Designing a minibinder against Caenorhabditis CBR-TTR-21

Target, protein CBR-TTR-21: MTSTTTILFISVFAFAQLTDAVLNTVGSAQTISVTGRLICQGQPARNVLVKMYEDGTIWDSKLDSTKTSNDGTFRVSGSYTKIFTLDPKVNIYHKCNYNGLCSKKVTINIPDYAVASGRGSSTNYDIGTLNLANQFSGETTDCIH

Starting binder, 93 residues: PAFQLNVWLERDDDGNYNIPMELTATDDDGVEQTLEETYTLPANGVTRRSLDKAGTRFLKAAVREMEIDDPDYVLMIAAMIAIALTIILNYLQ

The binder's first strand pairs with the target's largely hydrophobic N-terminal stretch, S3 to A16, through backbone hydrogen bonds. Binder helix 2 covers that stretch and reaches target L23, I58, I83 and F84. Helix 1 also meets target F84, along with the acidic D55, D87 and D112.

All structures and binding outcomes here come from a computational model of the interface, not from measurement. Changes are always in the binder, and each step builds on the current lead, initially the starting design.

Step 1. Q: What does L9Y do in strand 1? A: It is predicted to impair binding and is dropped. Tyrosine keeps the backbone hydrogen bonds to target I7 and L8 but loses leucine's packing against L8. A larger, more polar ring may fit this aliphatic patch less well.

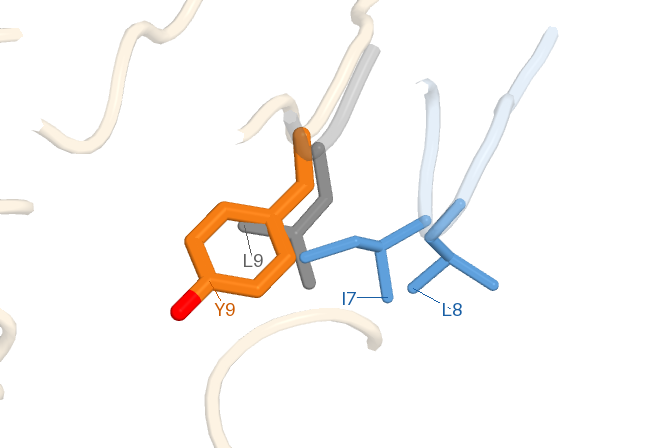
L9Y beside target I7 and L8, with the old side chain gray, the new one orange and target residues blue. Throughout, dashed lines are the polar contacts of just the one model drawn; the text follows the consensus of the predictions, so the two can differ.

Step 2. Q: How does L5I+P71I fare? A: It scores far below the current lead. Binder L5 had paired with target V12, and P71 in helix 2 had grazed target I58. The variant cannot be placed reliably, so its contacts offer no explanation.

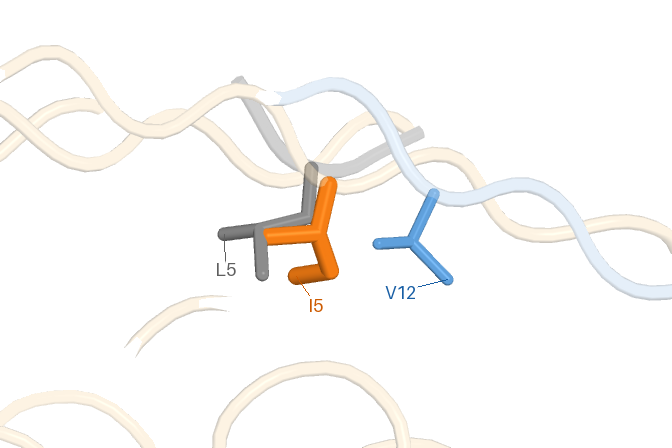
L5I beside target V12.

Step 3. Q: What follows from L59K+A78G+A84W in the helices? A: Binding is predicted to weaken greatly, with no dependable pose. The original residues lay against target F84, near I83 and F84, and against I10, respectively. Added charge, helix flexibility or bulk could each disturb these nonpolar contacts.

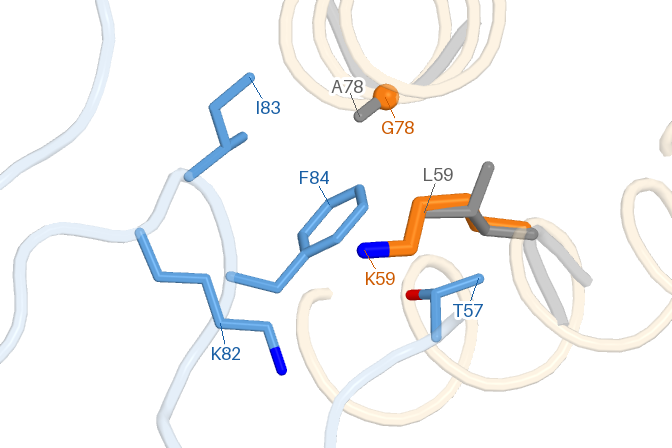
L59K+A78G, laid onto the earlier design's pose, with target T57, K82, I83 and F84.

Step 4. Q: What about T56S+Y73E, also in the helices? A: The pair is predicted to improve binding and becomes the current lead. The smaller serine settles against target F84, which threonine only brushed, while position 73 largely releases target A16. Binder R49 gains a salt bridge to target D112, and binder A78 meets target I83. Neither change is tested alone.

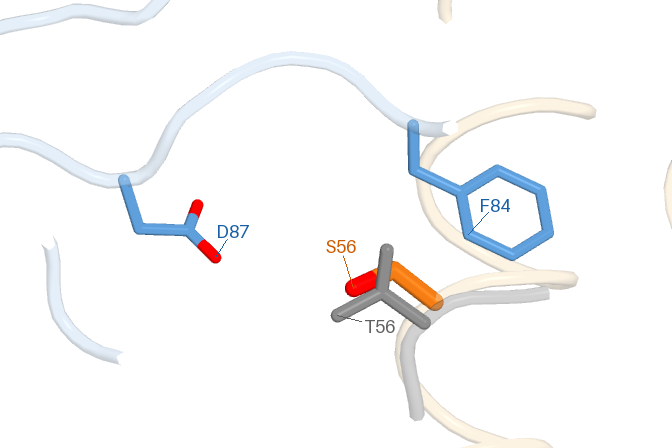
T56S with target F84 and D87.

Step 5. Q: How does L9I+G55I compare? A: It scores far below the current lead and has no reliable placement. Binder L9 had paired with target I7 and L8, and G55 in helix 1 lay just within reach of target F84. Crowding at the former glycine is one possible cause.

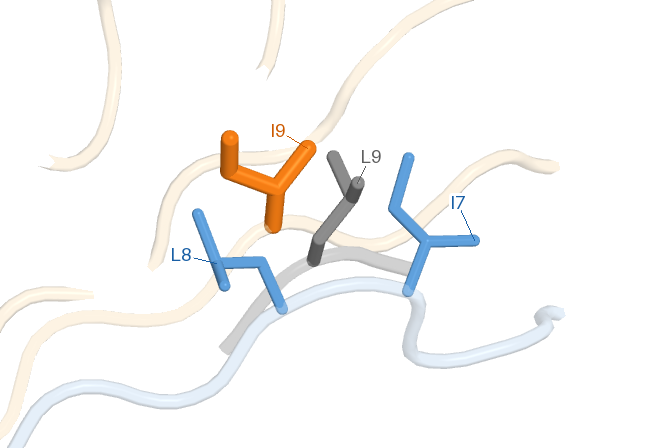
L9I beside target I7 and L8.

Step 6. Q: What is the effect of N6E+D12N+R49E? A: It is predicted to weaken binding. Position 6 loses its hydrogen bond to target S11, position 12 stays peripheral, and position 49 in helix 1 loses its salt bridge to target D112. Reversing a charge near that aspartate plausibly contributes.

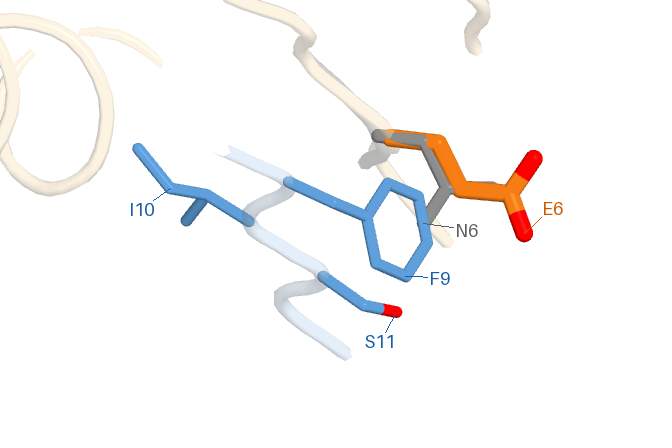
N6E with target F9, I10 and S11.

Step 7. Q: What does K53R+V74A+L75D+A82L do? A: The set is predicted to strengthen binding and is carried forward. Arginine preserves the salt bridge to target D112. In helix 2, A74 eases away from target T57 and I58, and D75 gives up leucine's close contact with target L23, V26 and I83. The larger binder L82 now rests on target I83, which may compensate.

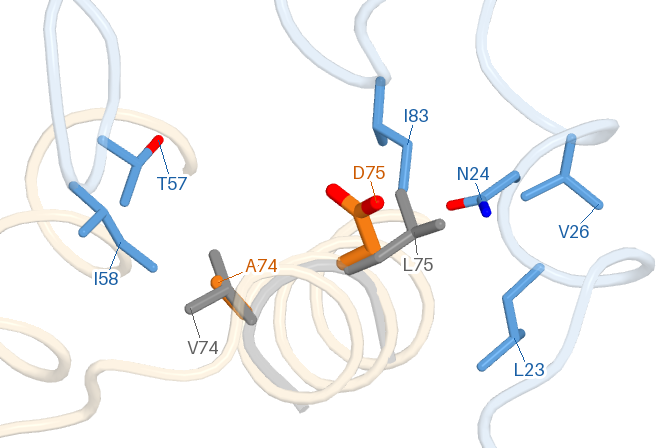
L75D+V74A with target L23, N24, V26, T57, I58 and I83.

Step 8. Q: How does D12Q+D70Y+M80Y fare? A: It is predicted to impair binding severely. Position 12 still meets target T2, and loop residue Y70 gains contact with target I58 and W59. However, Y80 in helix 2 loses methionine's contact with target F13, and binder A2, D13 and Y17 also lose contacts. A rigid ring may sit poorly against the target strand.

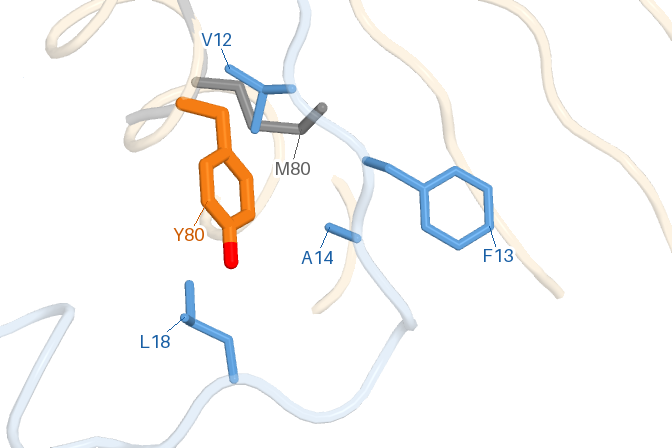
M80Y with target V12, F13, A14 and L18.

Step 9. Q: What does L35F do in strand 3? A: It scores above the current lead and is kept. Neither side chain has steady contact with the target, so the interface does not explain the gain. Better packing within the binder is a possibility.

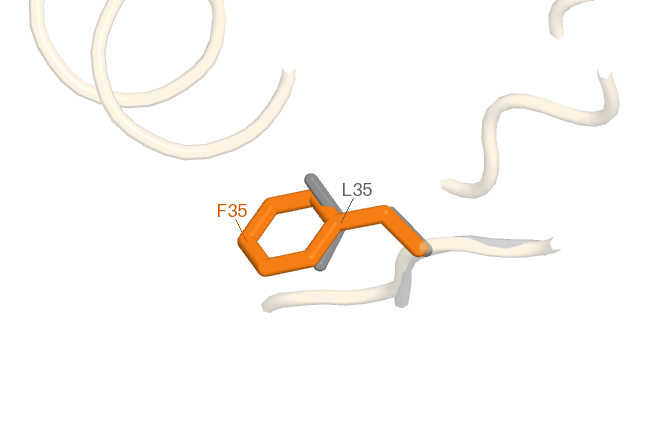
L35F, with no target residue close enough to draw.

Step 10. Q: What follows from V7H+N18L+M80L? A: Binding is predicted to weaken. Binder H7 keeps its backbone pairing with target I10 and adds packing there, while position 18 remains marginal to target T4. Like tyrosine before it, leucine at 80 misses target F13, suggesting that methionine's flexible reach matters.

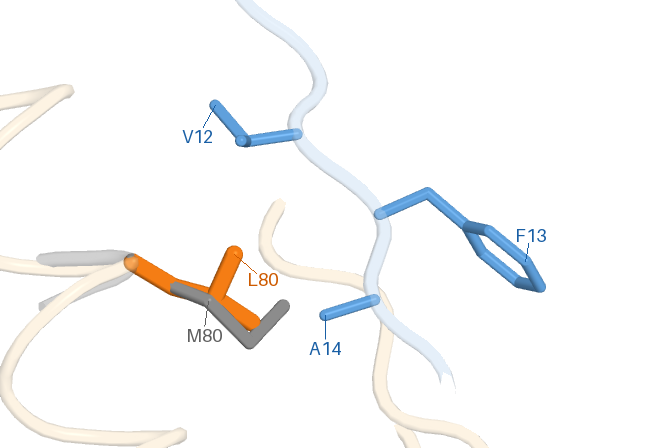
M80L with target V12, F13 and A14.

Step 11. Q: How does L5V+E10T+I81V compare? A: It scores about level with the current lead and is not adopted. Binder V5 still pairs with target V12, T10 touches target T4 as well as T6, and V81 stays against target F84. Smaller side chains seem tolerable when these contacts survive.

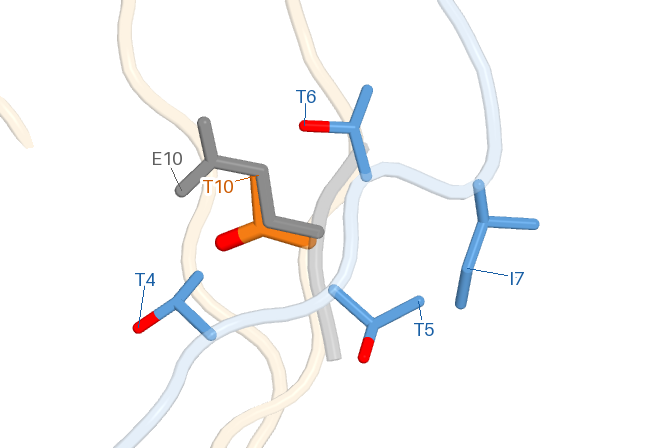
E10T with target T4, T5, T6 and I7.

Step 12. Q: What about N6M+D13L? A: Predicted binding is essentially unchanged, and the current lead stays. Position 6 loses its hydrogen bond to target S11, and loop position 13 loses those to target S3, but packing against target F9 and S3 persists. These bonds appear dispensable, or nonpolar contact offsets their loss.

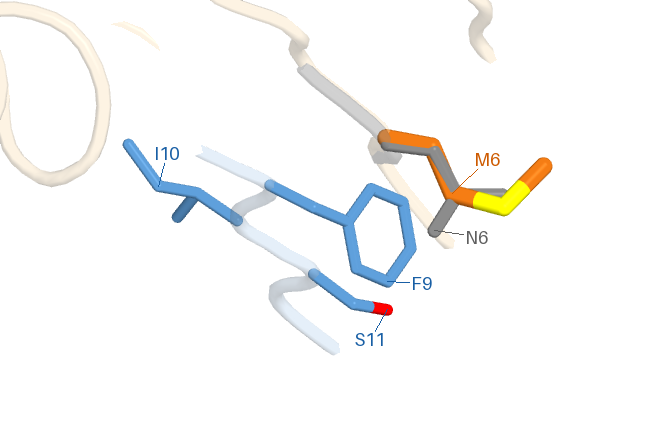
N6M with target F9, I10 and S11.

Step 13. Q: What is the effect of P1Y+D75V? A: It is predicted to weaken binding sharply. At the binder's N-terminus, tyrosine loses proline's backbone hydrogen bond and snug contact with target A16. Valine meets target L23 as aspartate did, so fraying at the end of the strand pairing is a plausible cause.

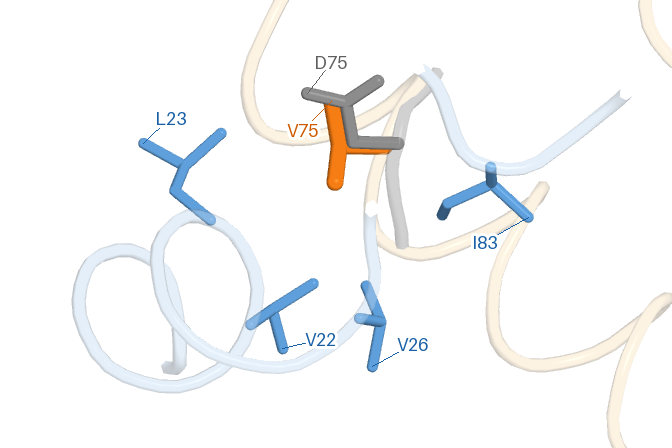
D75V with target V22, L23, V26 and I83.

Step 14. Q: How does E22K+R49K+D75A fare? A: It scores far below the current lead. Position 22 in strand 2 stays off the interface, and position 75 still meets target L23. Lysine at 49 lies against target D112 and Y113 without arginine's salt bridge, hinting that positive charge alone is insufficient. Binder P71 also loses target I58.

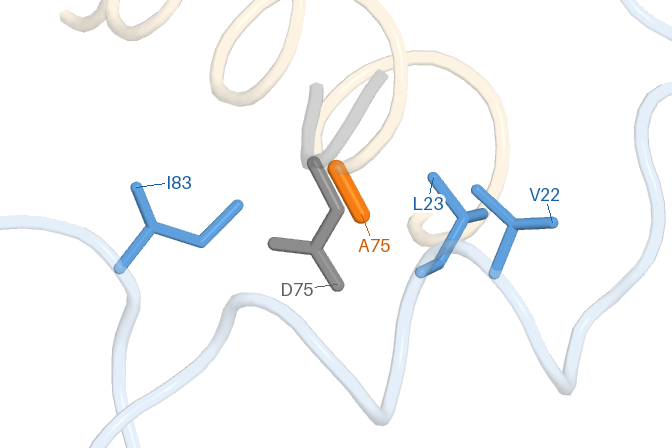
D75A with target V22, L23 and I83.

Step 15. Q: What does L9F+D75L do? A: The pair is predicted to impair binding. Phenylalanine retains the contacts with target I7 and L8, and leucine at 75 reaches target I83 as well as L23. Binder A78 loses target F84, but the contacts give no clear explanation.

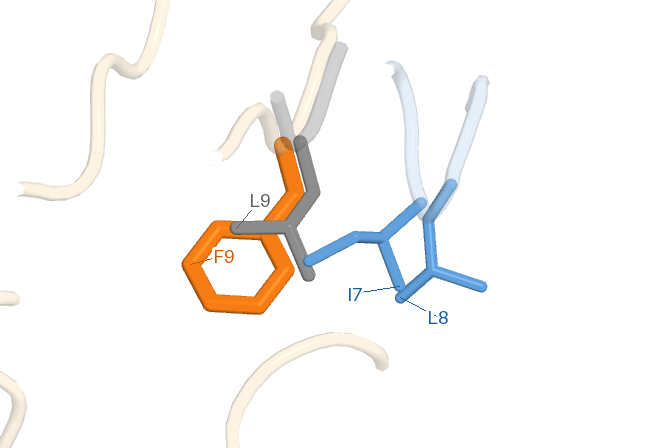
L9F beside target I7 and L8.

Step 16. Q: What follows from L9Y+E10N+S56Y+D72L? A: It scores far below the current lead, with no trustworthy pose. Binder L9 and E10 had contacted target T6 to L8, S56 sat against target F84, and D72 skimmed target T19. L9Y is unfavorable alone, and tyrosine at 56 may add crowding.

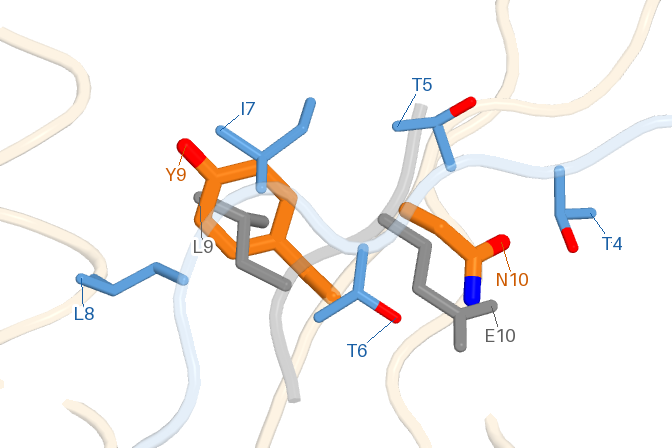
L9Y+E10N with target T4 through L8.

Step 17. Q: How does Q4G+D14Y+D69T compare? A: It is predicted to improve binding and becomes the current lead. Glycine gives up a hydrogen bond to target S11 and close contact with target F13. In the binder's loops, Y14 just reaches target T2, and T69 stays at the fringe of target I58 and W59. These contacts do not account for the gain.

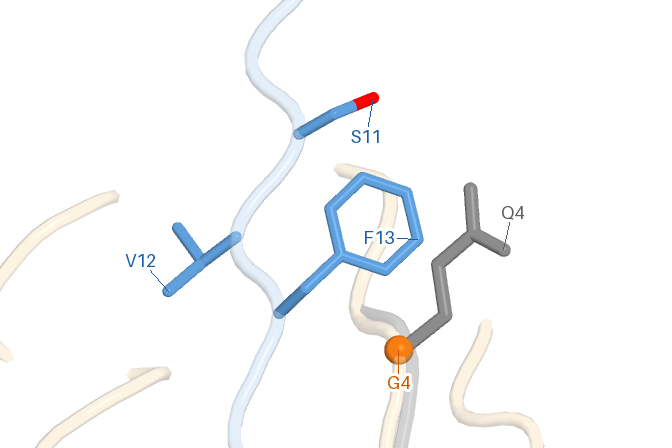
Q4G with target S11, V12 and F13.

Step 18. Q: What is the effect of P1M+Y14D+S56Q+T69D? A: Binding is predicted to weaken greatly. Methionine keeps the backbone bond to target A16 but loses proline's packing, and both loop aspartates return. Binder Q56 adds hydrogen bonds to target K82 and T85, while binder R53 loses its links to target T85 and D87, and binder K60 bridges to D87 instead. The longer glutamine may displace the arginine.

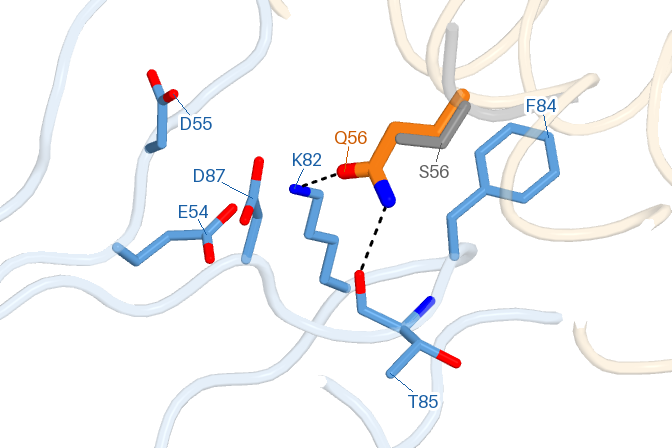
S56Q with target E54, D55, K82, F84, T85 and D87.

The best design comes from step 17. It carries Q4G+D14Y+L35F+K53R+T56S+D69T+Y73E+V74A+L75D+A82L, scores far above the start and has a confidently predicted interface.

Final binder: PAFGLNVWLERDDYGNYNIPMELTATDDDGVEQTFEETYTLPANGVTRRSLDRAGSRFLKAAVREMEITDPDEADMIAAMILIALTIILNYLQ

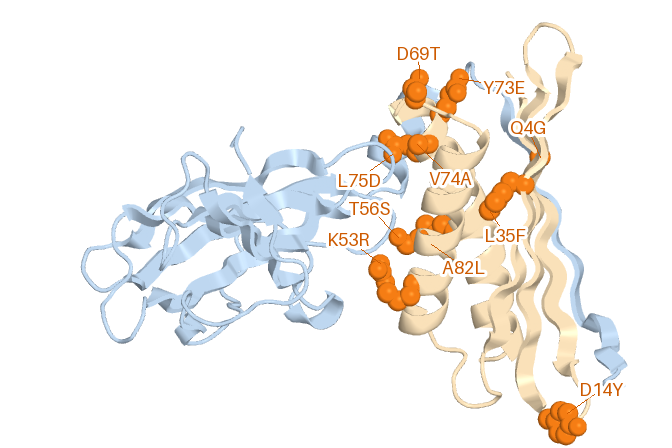
The final complex, with the target pale blue, the binder pale orange and side chains that differ from the start as orange spheres.

For this target, the predictions favor a binder strand paired along target S3 to A16, backed by a nonpolar helix face. Binder M76, M80, A84, I87, I88 and Y91 cover the target strand, while binder L59, A78, I81 and L82 gather around target I83 and F84. Binder R49, R53 and K60 supply positive charge for target D112, D87 and D55.

Changes tested alone support leucine over tyrosine at binder position 9, and phenylalanine over leucine at 35, away from the interface. Combined changes point more tentatively to proline at 1, arginine at 49, a small serine at 56, aspartate at 75 and flexible methionine at 80. Positions 6 and 13 appear more forgiving. The predictions disfavor designs with aromatic rings at 9 or 80, bulk at 55 or 56, or a broken salt bridge from 49 to target D112, even when new contacts appear elsewhere.